# Reading a nanobody interface on an ASCH domain

An aspartate flanked by two glycines marks one loop of the target, an ASCH domain-containing protein from Fibrobacter. The binding site spans this loop and neighbouring strands.

Target sequence: MKEILMSIHHKWAEMIYSGEKTLELRKTAPKALDGDGLKVYLYDTDLKSITGVIYVNFYHEITEITPKIVENSCVSLDEIEKYKAKGRGKLYGWEICGVDEYGPDWLYPEDLHIRRAPQSWQFVR

Starting nanobody (VHH): QVQLQESGGGLVQAGGSLRLSCAASGSISSNYWMTWYRQAPGKQREWVATMSPGGTTAYASSVEGRFTLSRDNAKNTVYLQMNSLKPEDTAVYYCNLVQGLDHYWGQGTQVTVSS

Predicted starting complex, target first:
Amino acid sequence: MKEILMSIHHKWAEMIYSGEKTLELRKTAPKALDGDGLKVYLYDTDLKSITGVIYVNFYHEITEITPKIVENSCVSLDEIEKYKAKGRGKLYGWEICGVDEYGPDWLYPEDLHIRRAPQSWQFVR
Amino acid sequence: QVQLQESGGGLVQAGGSLRLSCAASGSISSNYWMTWYRQAPGKQREWVATMSPGGTTAYASSVEGRFTLSRDNAKNTVYLQMNSLKPEDTAVYYCNLVQGLDHYWGQGTQVTVSS
Repeated sequence: MKEILMSIHHKWAEMIYSGEKTLELRKTAPKALDGDGLKVYLYDTDLKSITGVIYVNFYHEITEITPKIVENSCVSLDEIEKYKAKGRGKLYGWEICGVDEYGPDWLYPEDLHIRRAPQSWQFVR
Repeated sequence: QVQLQESGGGLVQAGGSLRLSCAASGSISSNYWMTWYRQAPGKQREWVATMSPGGTTAYASSVEGRFTLSRDNAKNTVYLQMNSLKPEDTAVYYCNLVQGLDHYWGQGTQVTVSS
């Protein structure tokens, strides 16, 4: 399973860890999954720490914003449309199938041999 | 168009074992994910374990080393072998199948671990 470090705001991380948010929206995604999915370390930008891991089993380009996308992302239709319209106009949904929130022992980017958290996401070597 | 049937739950003493099954029927692709979740009374649903289409497994830290996923592709069934059970493992266990954008859920099976 390929490993990723992803930066995310605290409120969205909490909704992911609670199970309310099962779809994360990004402007990019990896070019290919080899069928084993992604292990994604979540860097909480407000706590400045890696507070847990999510497992992404599928991602797809979003060309039509359905009620299910609004529900699973926990982002309003209006906000999704505004986000999609920025930049190159592409939007990807990262499907979250597993969530493992860390207890008291958080990690940091240097534990993954990364000097600082990415603006959006990057592979962990 | 996919139906999931969980089974294998029950009452067991601490230290015991149970094997949960999730049987899938209907229009199932070769590229599906199977995931177990659990929900204890008064708590939020939590992830337990995931199996990828390729058979790669991942486990929550609270169950790693005690729980094991396996799959019987001929029966479209995924099993959760639960060993060294603790009272904190008491919950309703749900299986989830994902293919493409489609999520399917079972009804849940109760696991109760007495001290």

All structures and effects on binding described here come from prediction, not from laboratory measurement. Numbering is sequential along each chain rather than following an antibody scheme. Target residues are always labelled as such; all others belong to the nanobody.

Initially, the CDR1 and CDR2 loops meet target Asp36, CDR3 reaches target Phe58, His60 and Glu95, and the framework lies against the strands. Each variant is compared with the parent, the best design so far.

## Variant 1

Thr35 (CDR1) and Thr50 (CDR2) graze target Cys97. In CDR3, Gly100 brushes target Phe58, and Leu101 packs against target Phe58 and His60. What do p.Thr35Tyr, p.Thr50Ile, p.Gly100Arg and p.Leu101Ile do together?

Result: The modelled interaction gets weaker, and no reliable pose emerges. Added bulk may crowd the interface, but no single substitution can be blamed.

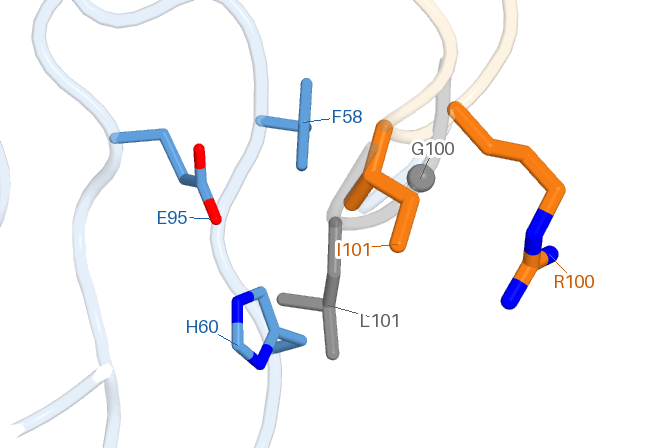
p.Leu101Ile and p.Gly100Arg near target Phe58, His60 and Glu95, with old side chains gray, new ones orange and target residues blue. Only one of the repeated predictions is pictured each time, with dashes for its possible hydrogen bonds; only those that persist from model to model count as bonds in the text.

## Variant 2

Val98 in CDR3 hardly reaches target Asn57. How does p.Val98Asn fare?

Result: The modelled interaction strengthens, making this the parent. Asn98 hydrogen-bonds to target Asn57, suggesting that an amide suits this polar neighbour better than a hydrocarbon.

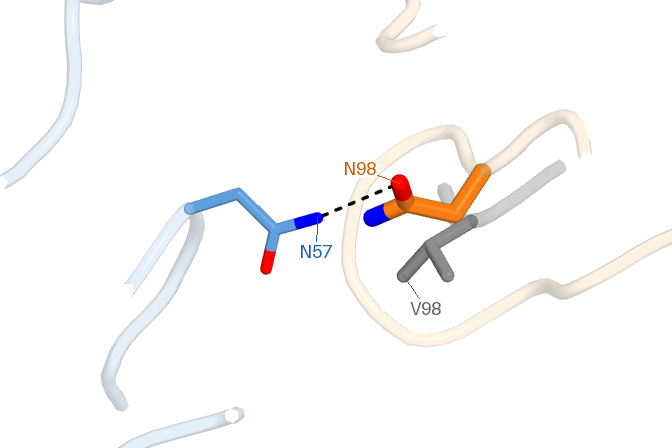
p.Val98Asn beside target Asn57.

## Variant 3

Trp33 in CDR1 rests against target Met1, Asp36, Gly37 and Asn57, hydrogen-bonding to the last one's backbone. What follows from p.Trp33Phe?

Result: A much stronger modelled interaction makes this the new parent. Phe33 gives up the hydrogen bond and target Met1, but both it and Asn98 now pack against target Phe58. The smaller ring probably seats better, although framework Trp47 loses target Val99 and Asp100.

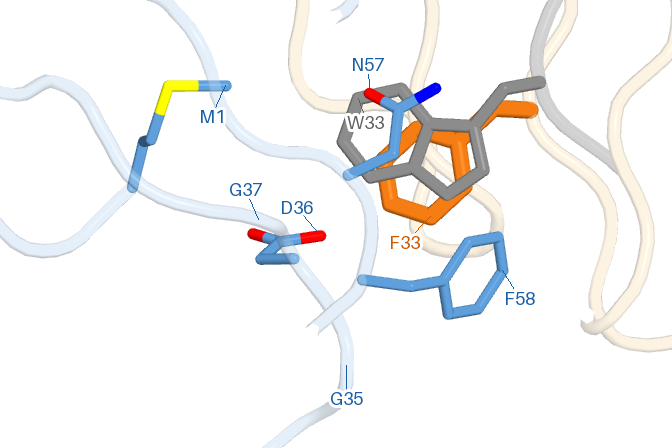
p.Trp33Phe among target Met1, Asp36, Gly37, Asn57 and Phe58.

## Variant 4

Thr35 makes only glancing contact with target Asn57. What is the effect of p.Thr35Lys?

Result: The modelled interaction becomes far weaker, with no dependable pose. A long, charged side chain may lack room here.

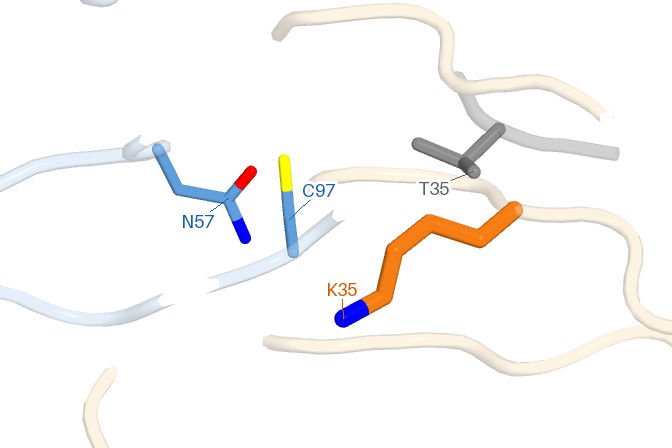
p.Thr35Lys near target Asn57 and Cys97.

## Variant 5

Phe33 covers target Asp36, Gly37, Asn57 and Phe58, while Thr56 (CDR2) touches target Met1 and bonds to target Asp36. Asn98 engages target Asn57 and Phe58; Leu101 meets target His60 and Glu95. What about p.Phe33Trp, p.Thr56Ser, p.Asn98Val and p.Leu101Pro?

Result: Together they greatly weaken the modelled interaction. Ser56 keeps threonine's contacts and Pro101 packs against target Phe58, but positions 33 and 98 lose that ring. Undoing both earlier gains plausibly explains the drop.

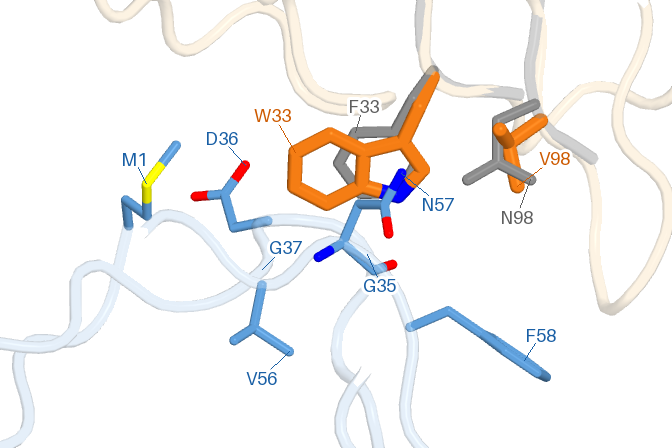
p.Phe33Trp and p.Asn98Val near target Asp36, Asn57 and Phe58.

## Variant 6

Ser52 in CDR2 nestles against target Asp36 and hydrogen-bonds to it. What does p.Ser52Lys do?

Result: The modelled interaction weakens sharply, and the pose is uncertain. Lysine could pair with aspartate in principle, but is probably too long for this spot.

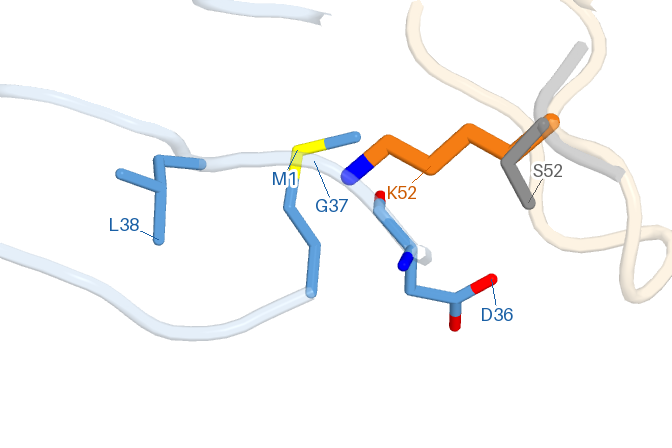
p.Ser52Lys laid onto the parent's pose, near target Met1, Asp36, Gly37 and Leu38.

## Variant 7

How does p.Ser52Asn compare with that same serine, bonded to target Asp36?

Result: Again the modelled interaction is much weaker, without a trustworthy pose. Asparagine can also donate hydrogen bonds, so serine's size and geometry seem to matter.

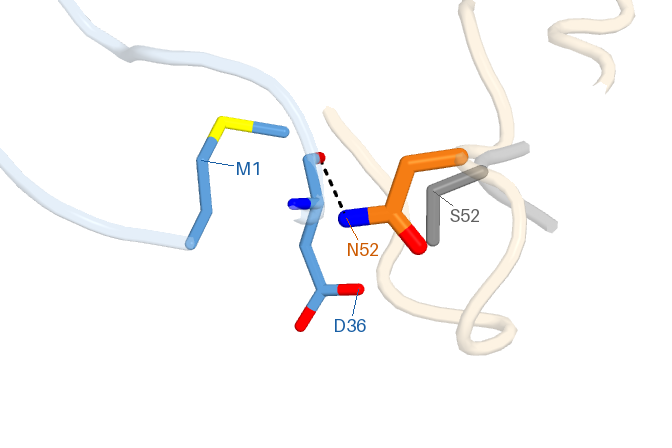
p.Ser52Asn near target Met1 and Asp36.

## Variant 8

Phe33 spans target Asp36, Gly37, Asn57 and Phe58. What happens with p.Phe33Val?

Result: This variant's modelled interaction is weaker. Val33 packs against target Asn57, Phe58 and Cys97 but leaves the loop. Despite new contacts elsewhere, Tyr37, Ser52 and Ser61 lose hydrogen bonds. Valine appears too short to bridge loop and strand.

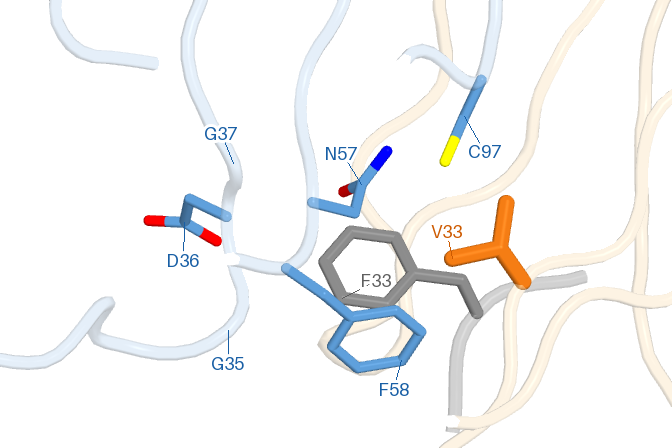
p.Phe33Val among target Asp36, Gly37, Asn57, Phe58 and Cys97.

## Variant 9

Ala58 in CDR2 lies against target Tyr55. What comes of p.Ala58Phe?

Result: The modelled interaction gets weaker. The new ring keeps target Tyr55 and adds target Met1, so the contacts do not explain the decline.

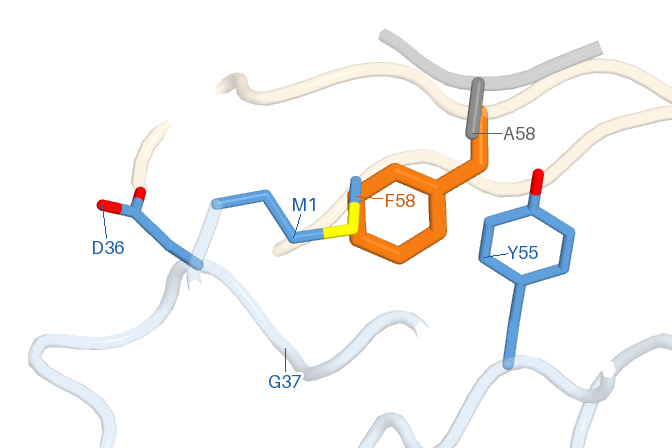
p.Ala58Phe near target Met1 and Tyr55.

## Variant 10

Gly54 in CDR2 just skims target Asp36. How does p.Gly54Asp fare?

Result: A far weaker modelled interaction comes with no settled pose. Charge repulsion may contribute, as may losing glycine's compactness and backbone freedom.

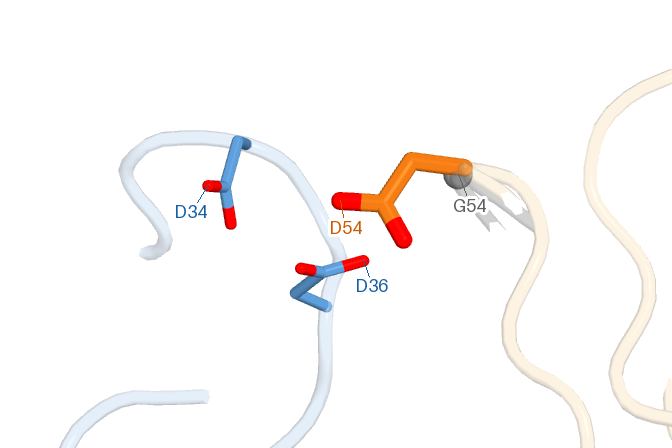
p.Gly54Asp laid onto the parent's pose, near target Asp34 and Asp36.

## Variant 11

Thr35 still sits at the fringe of target Asn57. What does p.Thr35Val change?

Result: The modelled interaction gets stronger, and this becomes the parent. Val35 only grazes target Asn57 and Cys97, so contacts explain little. A nonpolar group of threonine's size may suit a confined space.

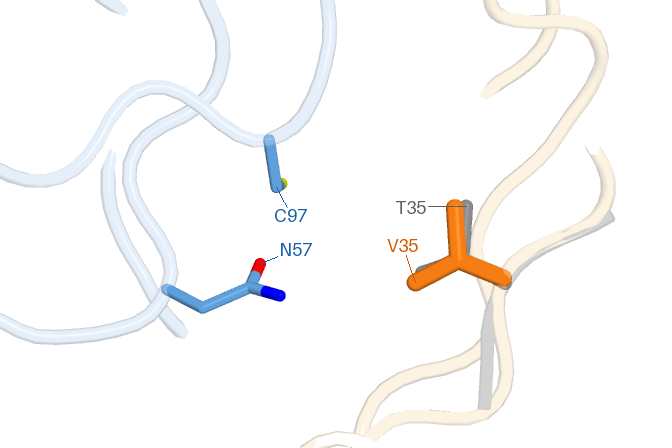
p.Thr35Val beside target Asn57 and Cys97.

## Variant 12

Phe33 bridges the target's loop and strand. Thr50 lightly touches target Asn57 and Cys97, Gly54 target Asp36, and Gly100 target Phe58. What follows from p.Phe33Ile, p.Thr50Ala, p.Gly54Arg and p.Gly100Asn?

Result: The modelled interaction is greatly weakened, and no convincing pose forms. Losing the ring and filling position 54 are both plausible causes, but neither is isolated.

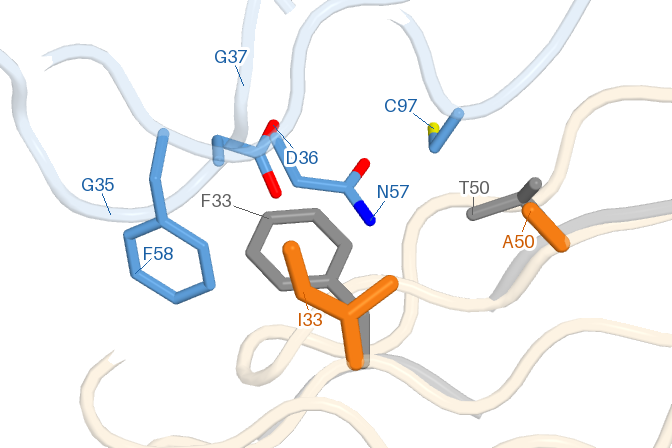
p.Phe33Ile and p.Thr50Ala laid onto the parent's pose, near target Asp36, Asn57, Phe58 and Cys97.

## Variant 13

Pro53 (CDR2) brushes target Gly35, Gly54 target Asp36, and Gly100 target Phe58; Asn98 bonds to target Asn57 and packs against target Phe58. What about p.Pro53Val, p.Gly54Leu, p.Asn98Phe and p.Gly100Ala?

Result: The set leaves the modelled interaction much weaker. Leu54 packs against target Gly35 and Asp36, and Phe98 against target Asn57 and Glu95, while Val53 and Ala100 remain marginal. Nonpolar bulk against polar groups may be a poor trade for a hydrogen bond.

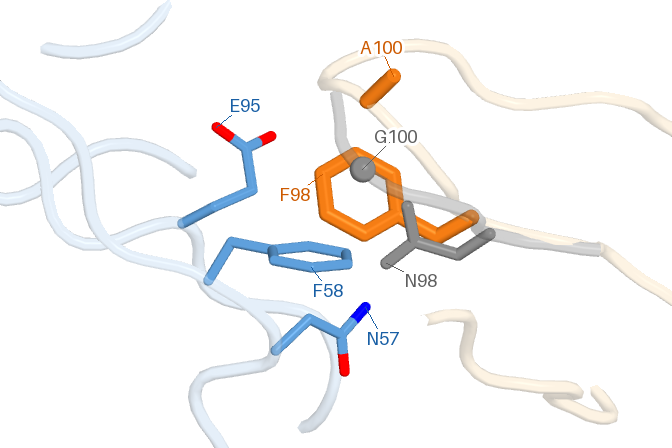
p.Asn98Phe and p.Gly100Ala near target Asn57, Phe58 and Glu95.

## Variant 14

Tyr59 in CDR2 scarcely contacts target Asp100. What is the effect of p.Tyr59Asn?

Result: The modelled interaction weakens markedly. Asn59 is equally peripheral, yet Phe33 and Asn98 both lose target Phe58. Tyrosine may support the nanobody's shape or orientation.

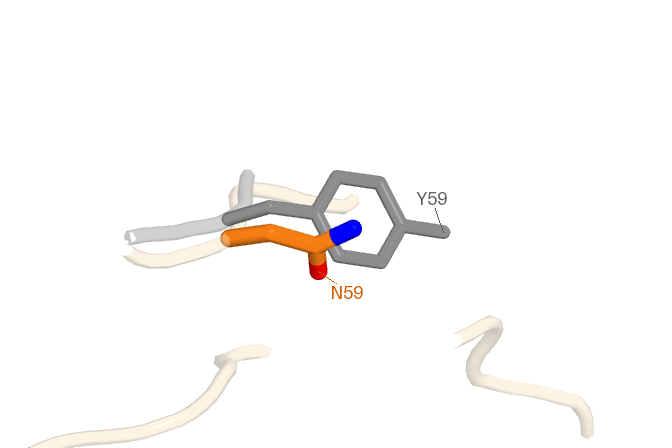
p.Tyr59Asn, with no target residue close enough to be drawn.

## Variant 15

Phe33 and Asn98 share target Asn57 and Phe58, Thr56 meets target Met1 and Asp36, and Leu101 touches target His60. How do p.Phe33Asn, p.Thr56Lys, p.Asn98Lys and p.Leu101His fare?

Result: No credible pose appears, and the modelled interaction is far weaker. Replacing ring packing and short hydrogen-bonding groups at once probably removes too much support.

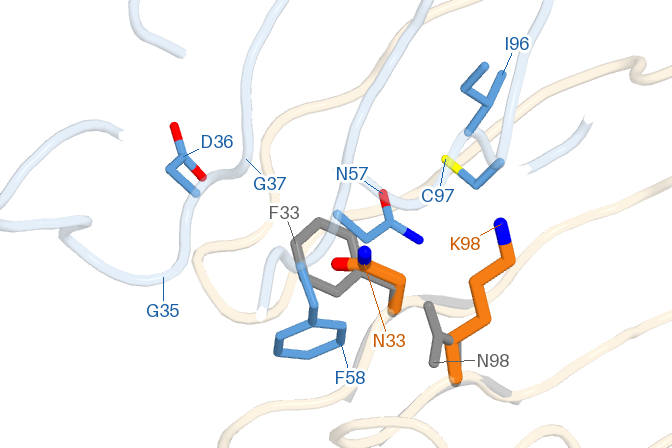
p.Phe33Asn and p.Asn98Lys laid onto the parent's pose, near target Asp36, Asn57, Phe58 and Cys97.

## Variant 16

Gln99 in CDR3 lightly touches target Phe58. What does p.Gln99Glu do?

Result: The modelled interaction is essentially unchanged, so the parent stays. Glu99 makes the same faint contact, suggesting that its charge lies clear of the interface.

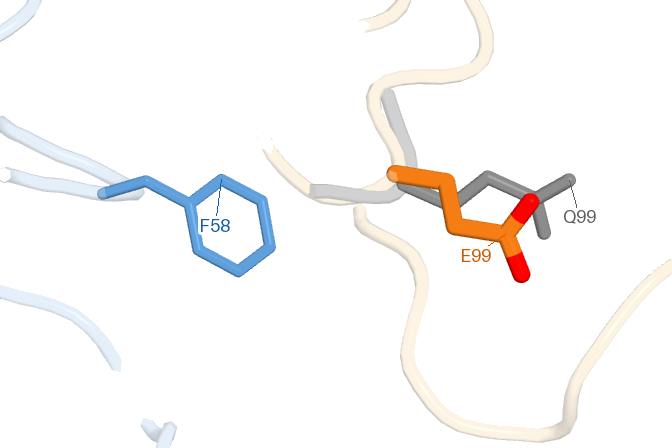
p.Gln99Glu near target Phe58.

## Variant 17

Asn31 (CDR1) and Gln99 graze target Phe58, Pro53 brushes target Gly35, and Leu101 packs against target His60. What comes of p.Asn31Leu, p.Pro53Ser, p.Gln99Glu and p.Leu101Pro?

Result: The modelled interaction strengthens, and all four enter the parent. Leu31 packs against target Gly35 and Phe58, Glu99 stays marginal, and Ser53 and Pro101 make no lasting contact. Asn98 switches its hydrogen bond from target Asn57 to target Glu95, which His103 also bonds. Leucine's packing may help, but credit belongs to the set.

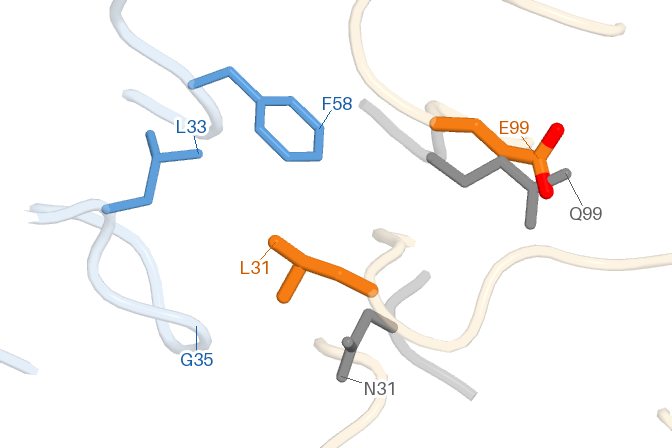
p.Asn31Leu and p.Gln99Glu near target Leu33, Gly35 and Phe58.

## Variant 18

Now alongside Leu31, Phe33 still covers target Asp36, Gly37, Asn57 and Phe58. How does p.Phe33Trp fare here?

Result: The modelled interaction becomes much weaker. Trp33 keeps those contacts and adds target Met1 and a bond to target Asn57's backbone. However, Leu31 loses target Gly35, Ser52 its bond to target Asp36, and Thr56 its packing there. The larger ring seems to displace its neighbours.

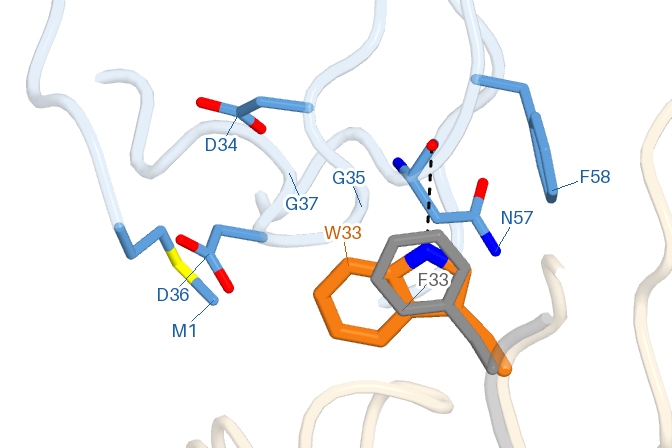
p.Phe33Trp among target Met1, Gly35, Asp36, Gly37, Asn57 and Phe58.

## Variant 19

Asn98 packs against target Phe58 and bonds to target Glu95. What happens with p.Asn98Leu?

Result: A large weakening of the modelled interaction follows. Leu98 packs against target Asn57 and Cys97 but cannot supply the hydrogen bond, and Leu31 and Phe33 lose target Phe58. The amide probably helps position the surrounding contacts.

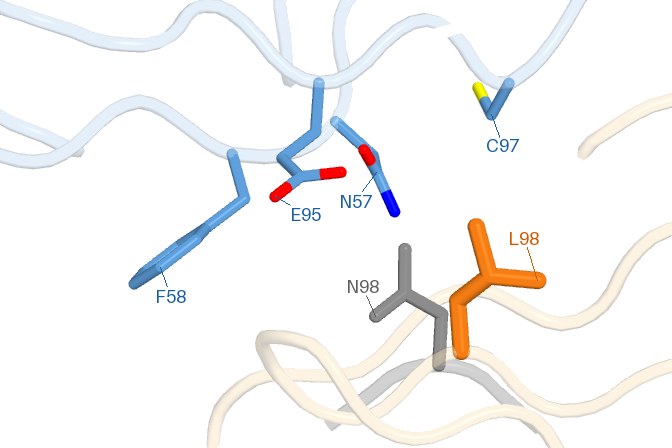
p.Asn98Leu near target Asn57, Phe58, Glu95 and Cys97.

## What this target wants

The best design is variant 17, whose confidently predicted interface gives a far stronger modelled interaction than the start. It carries p.Asn31Leu, p.Trp33Phe, p.Thr35Val, p.Pro53Ser, p.Val98Asn, p.Gln99Glu and p.Leu101Pro.

Final sequence: QVQLQESGGGLVQAGGSLRLSCAASGSISSLYFMVWYRQAPGKQREWVATMSSGGTTAYASSVEGRFTLSRDNAKNTVYLQMNSLKPEDTAVYYCNLNEGPDHYWGQGTQVTVSS

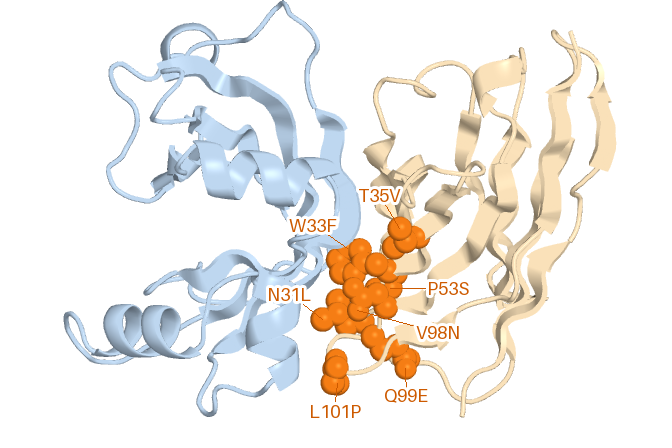
The final complex, with the target pale blue, the nanobody pale orange and side chains that differ from the start as orange spheres.

The predictions favor phenylalanine at 33, bridging the target's loop and strand; tryptophan seems too large and valine too small. Target Phe58 is shared by Phe33, Asn98 and Leu31, though leucine is never tested alone. Position 98 does best with a small amide that bonds to target Asn57 or Glu95, and position 35 with compact, nonpolar valine.

Around target Asp36, the predictions favor short hydroxyl side chains, Ser52 and Thr56, with glycine at 54. Ala58 and Tyr59 are best retained. Tyr37, Trp47, Ser61 and His103 complete the interface along the target's strands, but are never varied.

The predictions argue against lysine at 35, larger residues at 52 or 58, aspartate at 54 and hydrophobic replacements at 98. Extra contacts from one residue count for little when its neighbours lose theirs.